Stepwise mutation of a minibinder against FliW

The binder covers a broad surface of FliW, a flagellar assembly factor from Bacillaceae, where hydrophobic patches lie among polar loops and an exposed strand edge. The structures and binding effects described here come from calculation, not experiment.

Target sequence: MKVDTLYFGEMEIKEESLIHFEAGLPGFQDEKKFIVLKLPDNKAFQILQSIQTRELAFVLTVPYFTYQDYEFDLDNGTISQLDIEKPEDVSVYSIVTLQDTLKNSTLNLQAPVVINVRNNKGKQIVLNDQRYKTKHPLQPESEGVAHASSYTKSR

Starting binder, 86 residues: MTEEEKEVRKKALEITFKKMFESKPDFSELLSYAEKVDDGSGSWRIRPDGNPEIVKKYRKKFREFLKRFNKLEEKLIKELEKELKQ

Computed backbone of the complex, before any changes:
């Protein structure tokens, strides 16, 4: 199938590669079908592109490369909803909030995107953990302390 | 920031992603580690518990990727801003 994408124009994709978000995403509840566009040679930095809305694309990254202490519990409800059966089903991403440049951009650690790679079901979940905010530096000056309280929100 | 400056940054970001998309193929995959929490809740704990040398390698590659991205993006912003002044 052909999909108009924000960064790469029209692309031919396979329907088998669609990621299904049954509940949509927070703030985009009618957007239920996405594709993951991978940058060549780097699976840790990807684009989650709506198949319905060209302008709706999210930059995804693997939070562990920047914030090495990042961890959370995935509740039984989400495990059941995504049909997660084994550890290798689970992939975790954080959405990058783009600012005027990628250097100034931030990482949403409060609301990770979880994808079951066996069945391509995805969900953005909201963590109830005071350590994790919606805006952590993507490129911090010091390596990777996810719960450093020195970050300033929206400023 | 003016609307023109916003368009420059949007264009530079788009061009930079496109250029970086043409990079060499990925050589490996890093996985999240998931394990059942032993408290009866049915929850799983998600953390970056993989092969430490592979994780270290990919953190280094990620930082190098970001440095290249930042440098290219900055260069394109300057070039596009110069074109606006002409």
């Amino acid at each position: 199938m052909k999909v108009d994408t924000l960064y790469f124009g029209e692309m031919e994709i396979k329907e088998e590669s669609l990621i299904h978000f049954e509940a949509g995403l927070p703030g985009f509840q009618d957007e239920k079908k996405f594709i993951v566009l991978k940058l060549p040679d780097n699976k840790a930095f990807q684009i989650l592109q709506s198949i319905q809305t060209r302008e709706l694309a999210f930059v995804l990254t693997v939070p562990y490369f920047t914030y090495q202490d990042y961890e959370f519990d995935l509740d039984n409800g989400t495990i059941s909803q995504l049909d997660i059966e084994k550890p290798e089903d689970v992939s975790v991403y954080s959405i990058v909030t783009l600012q005027d440049t990628l250097k100034n951009s931030t990482l949403n650690l409060q609301a990770p995107v979880v994808i079951n790679v066996r069945n391509n079901k995805g969900k953005q979940i909201v963590l109830n953990d005071q350590r994790y905010k919606t805006k952590h530096p993507l490129q911090p000056e010091s390596e990777g302390v996810a719960h450093a309280s020195s970050y300033t929100k929206s400023r | 920031m003016t609307e023109e400056e916003k368009e420059v940054r949007k264009k530079a970001l788009e061009i930079t992603f496109k250029k970086m998309f043409e990079s060499k193929p990925d050589f490996s995959e890093l996985l999240s580690y998931a394990e059942k929490v032993d408290d009866g809740s049915g929850s799983w704990r998600i953390r970056p518990d993989g092969n430490p040398e592979i994780v270290k390698k990919y953190r280094k590659k990620f930082r190098e990727f970001l440095k290249r991205f930042n440098k290219l993006e900055e260069k394109l912003i300057k070039e596009l801003e110069k074109e606006l002044k002409q």

Each step mutates the baseline, the best binder so far, and is compared with it.

Step 1 is W44->F + N70->E. On the binder's second strand, W44 pairs with the backbone of target L74 and lies against I79 and I84 through P87; N70, on the second helix, hydrogen-bonds to target Q139. Predicted binding is reduced, so the baseline stays. Both hydrogen bonds survive, while F44 loses target E85 and E70 gains target L102. Neither mutation can be singled out.

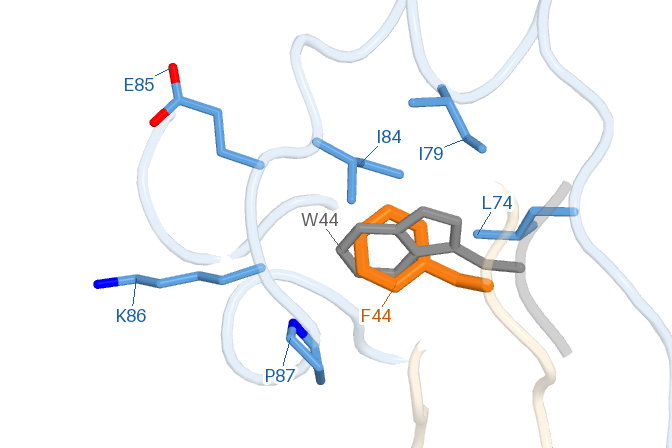
W44->F beside target L74, I79 and P87, with the old side chain gray, the new one orange and target residues blue. In every panel, a dashed line is a polar contact in that particular model; the text counts only contacts that most of the models share.

Step 2 is L13->P + R63->S. L13, on the first helix, touches target L98; R63 has no lasting partner. The pair is predicted to weaken binding and is dropped. P13 only grazes the target's L98 loop, and proline, lacking an amide hydrogen, may also distort the helix.

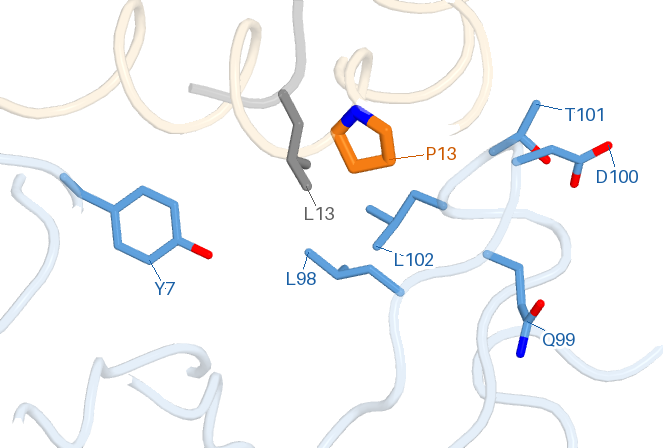
L13->P near target L98, Q99 and D100.

Step 3 is F17->A + E29->L + E73->A. Helical F17 rests against target F45 and V59, loop residue E29 forms a salt bridge with target K43, and helical E73 hydrogen-bonds to the backbone of target L102. The calculation strongly disfavors this variant, which is discarded. No reliable complex emerges, plausibly because a hydrophobic anchor and polar links vanish together.

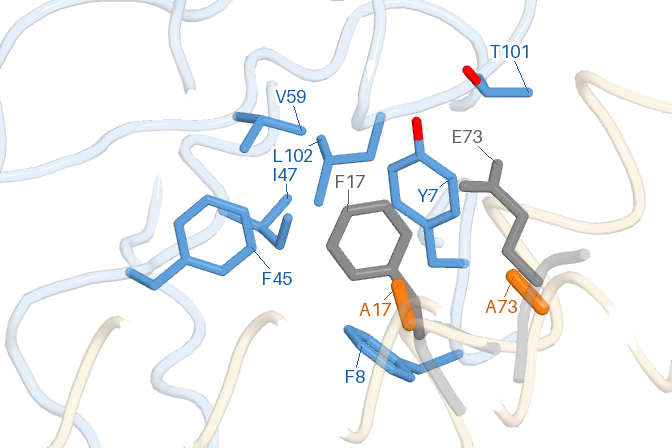
F17->A and E73->A, laid onto the earlier pose, near target F45, V59 and L102.

Step 4 is P25->T + G42->S, both in loops. P25 brushes target D41, and G42 brushes target N76 and I79. Predicted binding is greatly improved, and this becomes the baseline. T25 hydrogen-bonds to the backbones of target D41 and K43, S42 meets target N76, and binder M20 gains target F45 and L102. Threonine supplies an amide hydrogen and a hydroxyl that proline lacks, a likely advantage, although S42 may contribute.

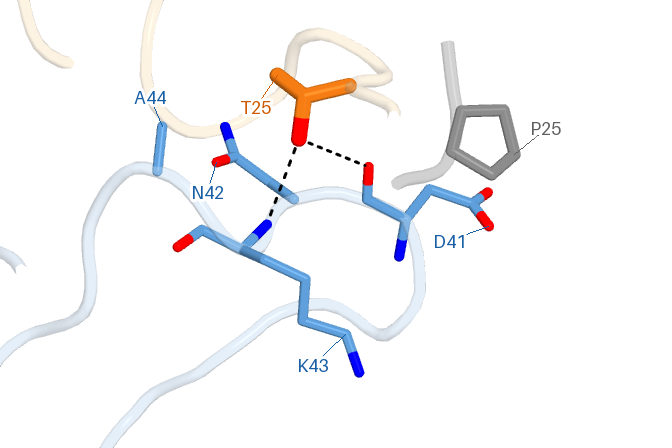
P25->T beside target D41, N42 and K43, with the old binder laid onto the new pose.

Step 5 is M20->V + I46->L + E73->Q. M20, on the first helix, contacts target F45 and L102; strand residue I46 meets target F72, L74 and V92; E73 holds the target's L102 backbone. The result is far inferior by the score and is rejected. Its placement is uncertain, but shortening M20, reshaping I46 or neutralizing E73 could each spoil a close fit.

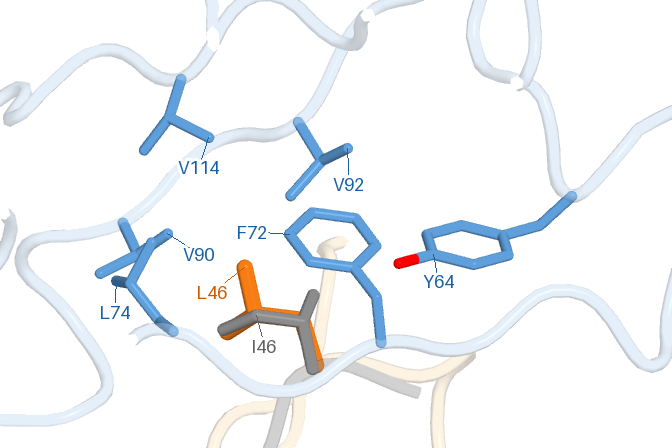
I46->L among target F72, L74 and V92.

Step 6 is S43->A + R45->M. Loop residue S43 skims the target around N76, and strand residue R45 forms a salt bridge with target D73. Predicted binding falls sharply, leaving the baseline in place. A43 remains peripheral and M45 scarcely engages the target. Losing the charge pair is a likely cost, and binder M20 also loses its hydrophobic contacts.

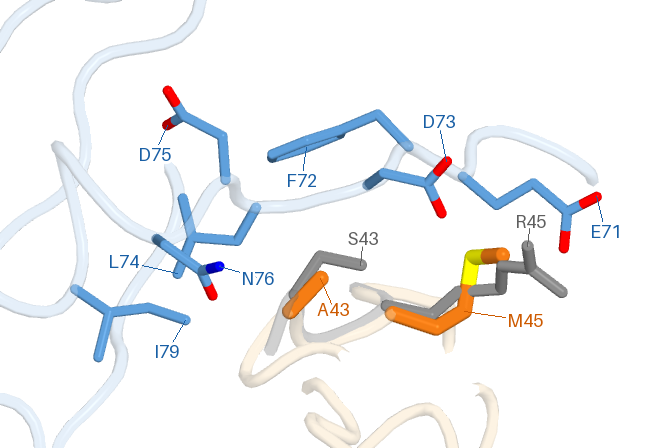
S43->A and R45->M along target E71, D73 and N76.

Step 7 is K24->L + S43->E + E73->Y. Loop residue K24 lies against target D41, S43 is near target D75, and E73 touches target T101 and L102. These are predicted to weaken binding greatly and are not kept. The model finds no dependable arrangement. Possible causes are less favorable charge near the target's aspartates and a bulky ring replacing a hydrogen-bonding carboxylate.

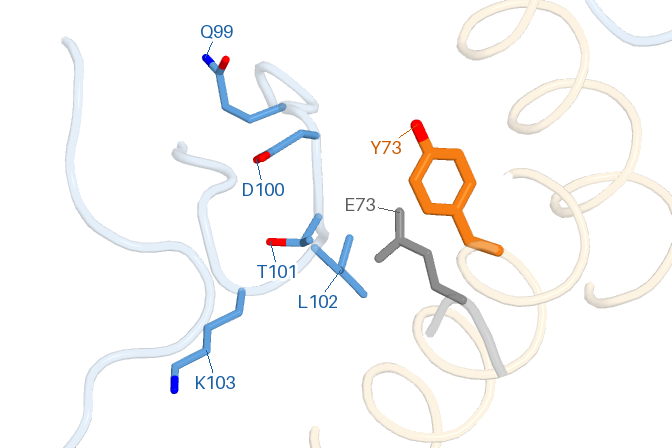
E73->Y near target T101, L102 and K103.

Step 8 is F27->L + R59->Q. Loop residue F27 touches target K43, A44 and F65; R59, on the second helix, touches target F65 and hydrogen-bonds to Q68. The calculation favors the pair, making it the baseline. L27 keeps the same partners, while Q59 hydrogen-bonds to the backbones of target Y64 and T66. The shorter amide may suit this backbone better, though its effect is not isolated.

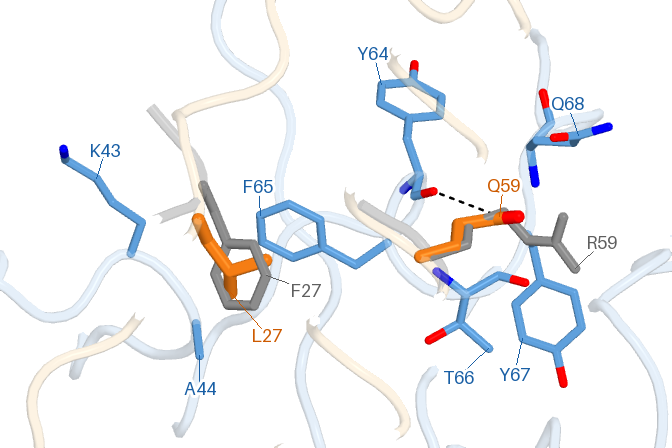
R59->Q and F27->L near target A44, Y64, F65 and T66.

Step 9 is E22->D + F65->L. Helical residues E22 and F65 touch target F8 and L39, and target A44, respectively. Predicted binding is essentially unchanged, and the baseline stands. Both smaller side chains largely withdraw, suggesting that these contacts matter little or that a new salt bridge from binder E29 to target K38 compensates.

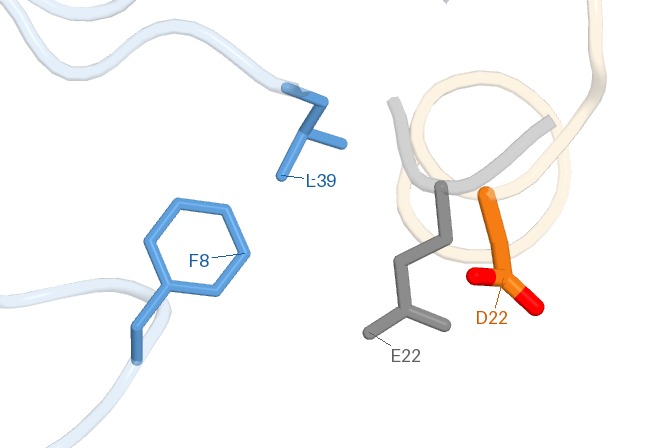
E22->D beside target F8 and L39.

Step 10 is F62->Y + N70->E. F62, on the second helix, sits among target A44, F45, F65 and L138; N70 meets target K103 and Q139. The variant is about equal by the score and is not adopted. Y62 loses target F45 but hydrogen-bonds to T61, while E70 adds target L102. Retaining the ring probably preserves most of the fit.

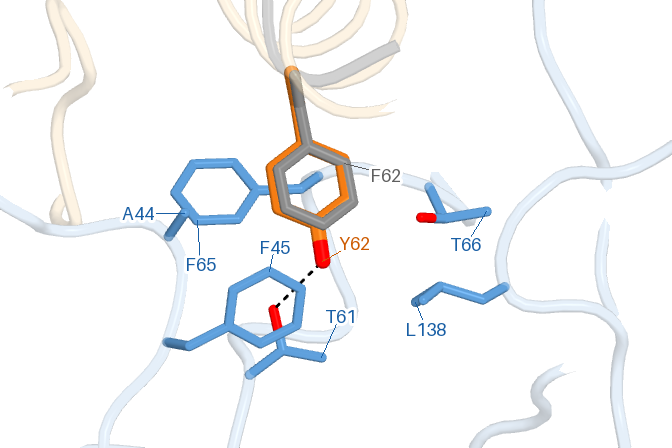
F62->Y among target A44, T61, F65 and L138.

Step 11 is W44->L + L66->Y. W44 covers the target's I79 to P87 patch, and helical L66 touches target F45, L138 and Q139. Predicted binding is much reduced, so neither is retained. L44 keeps its backbone pairing but covers less surface. Y66 reaches target L102 while binder M20 loses target F45 and L102, suggesting that the larger ring crowds this area.

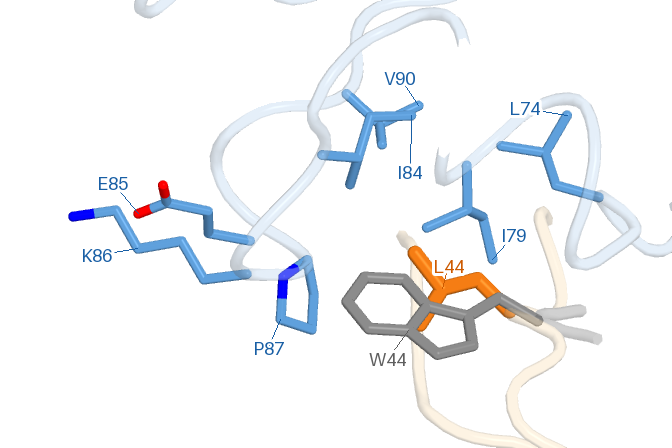
W44->L near target L74, I79 and P87.

Step 12 is S41->N + R47->W. Loop residue S41 hardly reaches target N76; strand residue R47 forms a salt bridge with target E71. The calculation shows no clear preference, and the baseline is kept. Both replacements make only glancing contact, so this salt bridge appears dispensable.

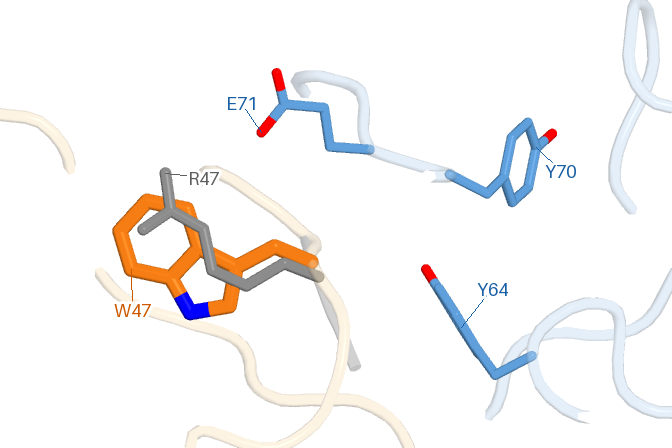
R47->W near target Y64, Y70 and E71.

Step 13 is E29->D + F62->Q + L66->F. E29 touches target K43, while F62 and L66 share target F45 and L138. The combination is strongly disfavored by the calculation and set aside. D29 forms a salt bridge with target K43, and Q62 trades hydrophobic contacts for hydrogen bonds to target T61 and T66. F66 reaches target L102 as binder M20 again disengages. The polar gains probably cannot repay the disrupted packing.

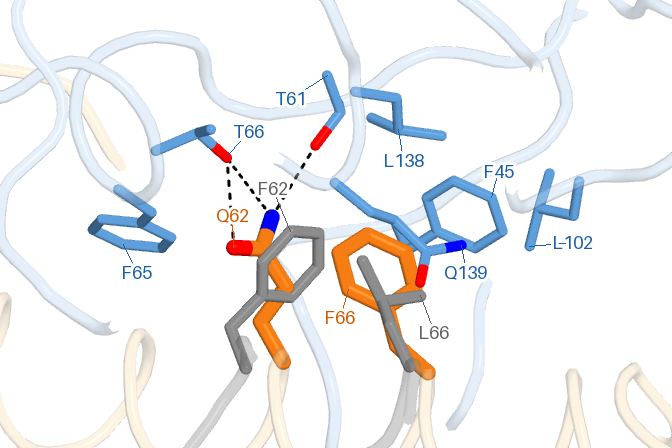
F62->Q and L66->F near target F45, T61, T66 and L138.

Step 14 is S32->Y + S43->T + W44->L. S32, on the first strand, lightly touches target Y64 and V92, S43 skims target L74 and D75, and W44 covers target I79 and I84 through P87. The set is predicted to strengthen binding and becomes the baseline. Y32 lies against target V62, Y64 and V92 and hydrogen-bonds to the V92 backbone. T43 contacts target D73 and N76. L44 shrinks its footprint as in step 11, so the gain plausibly comes from Y32 and T43, and the earlier loss from Y66.

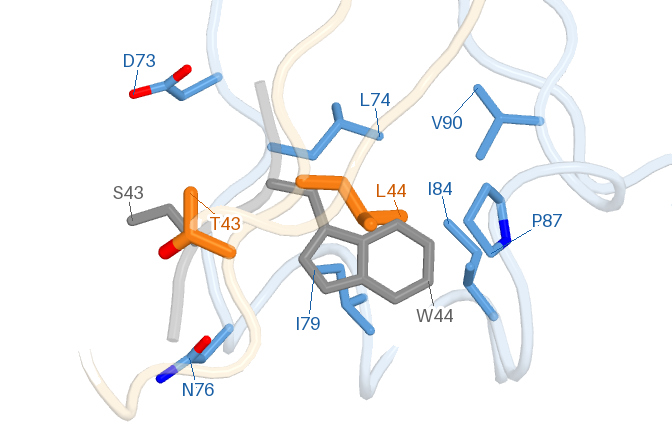
W44->L and S43->T near target D73, N76, I79 and P87.

Step 15 is L13->I + F62->E. L13 touches target L98, T101 and L102, and F62 occupies the patch around target F45. Predicted binding drops steeply, and the baseline remains. I13 retains only target L98. E62 hydrogen-bonds to target T66 but loses A44, F45 and L138, and binder M20 pulls away. A carboxylate probably suits this hydrophobic site poorly.

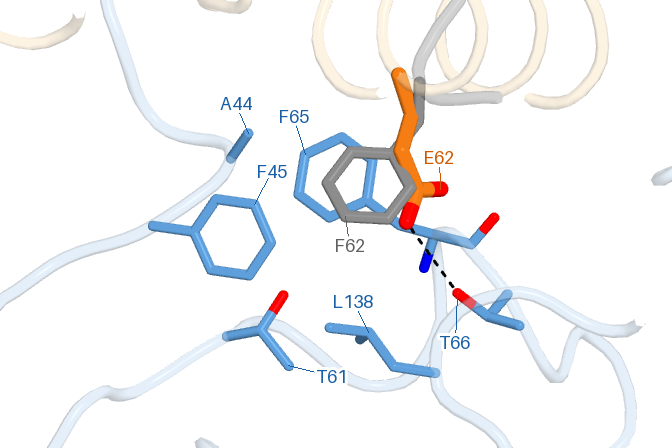
F62->E near target F45, F65 and T66.

Step 16 is K24->Y + T25->Q. K24 touches target D41, and T25 hydrogen-bonds to the target's D41 and K43 backbones. The pair is inferior by the score and is not carried forward. Y24 still meets target D41 and Q25 adds a hydrogen bond to target N42, but binder S23 loses one. The contacts do not clearly explain the decline.

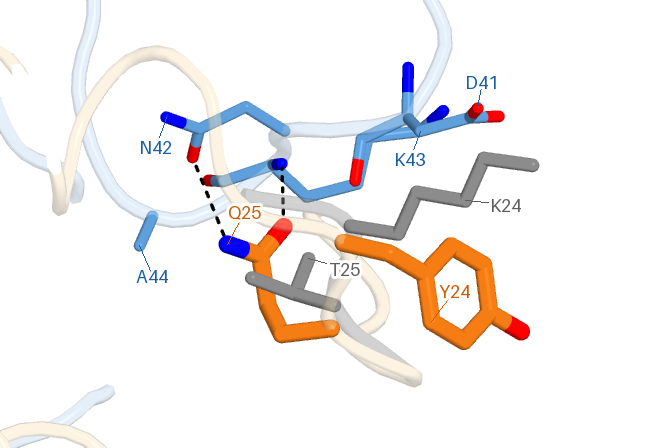
T25->Q and K24->Y beside target D41, N42 and K43.

The best design comes from step 14 and carries P25->T + F27->L + S32->Y + G42->S + S43->T + W44->L + R59->Q. Its modelled interface is confident, and its predicted binding far exceeds that of the start.

Final binder: MTEEEKEVRKKALEITFKKMFESKTDLSELLYYAEKVDDGSSTLRIRPDGNPEIVKKYQKKFREFLKRFNKLEEKLIKELEKELKQ

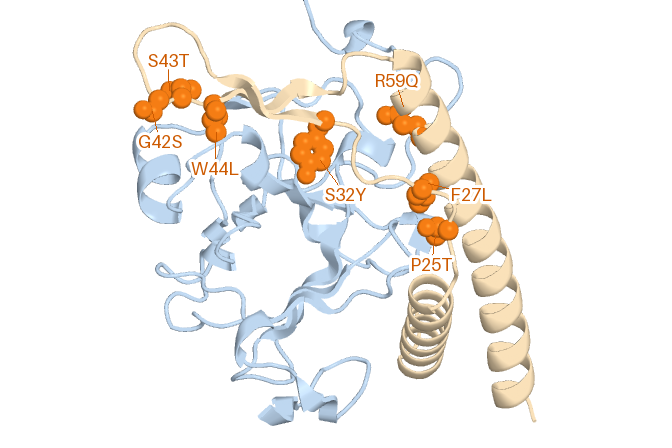
The final complex, with the target pale blue, the binder pale orange and side chains that differ from the start as orange spheres.

Although mutations were always tested in groups, the predictions favor a hydrophobic center around target F45, L98, L102 and L138, supplied by binder L13, F17, M20, F21, L66 and an aromatic ring at 62. They also favor hydrogen bonds to the target's backbone from binder T25, Y32, Q59 and E73, along with strand pairing through binder positions 44 and 46. Leucine can suffice at 44 alongside Y32 and T43. Binder R45, opposite target D73, appears more valuable than R47. The calculations argue against proline in the first helix, glutamine or glutamate at 62, aromatic bulk at 66, and combinations that replace E73 or pull M20 away from the target.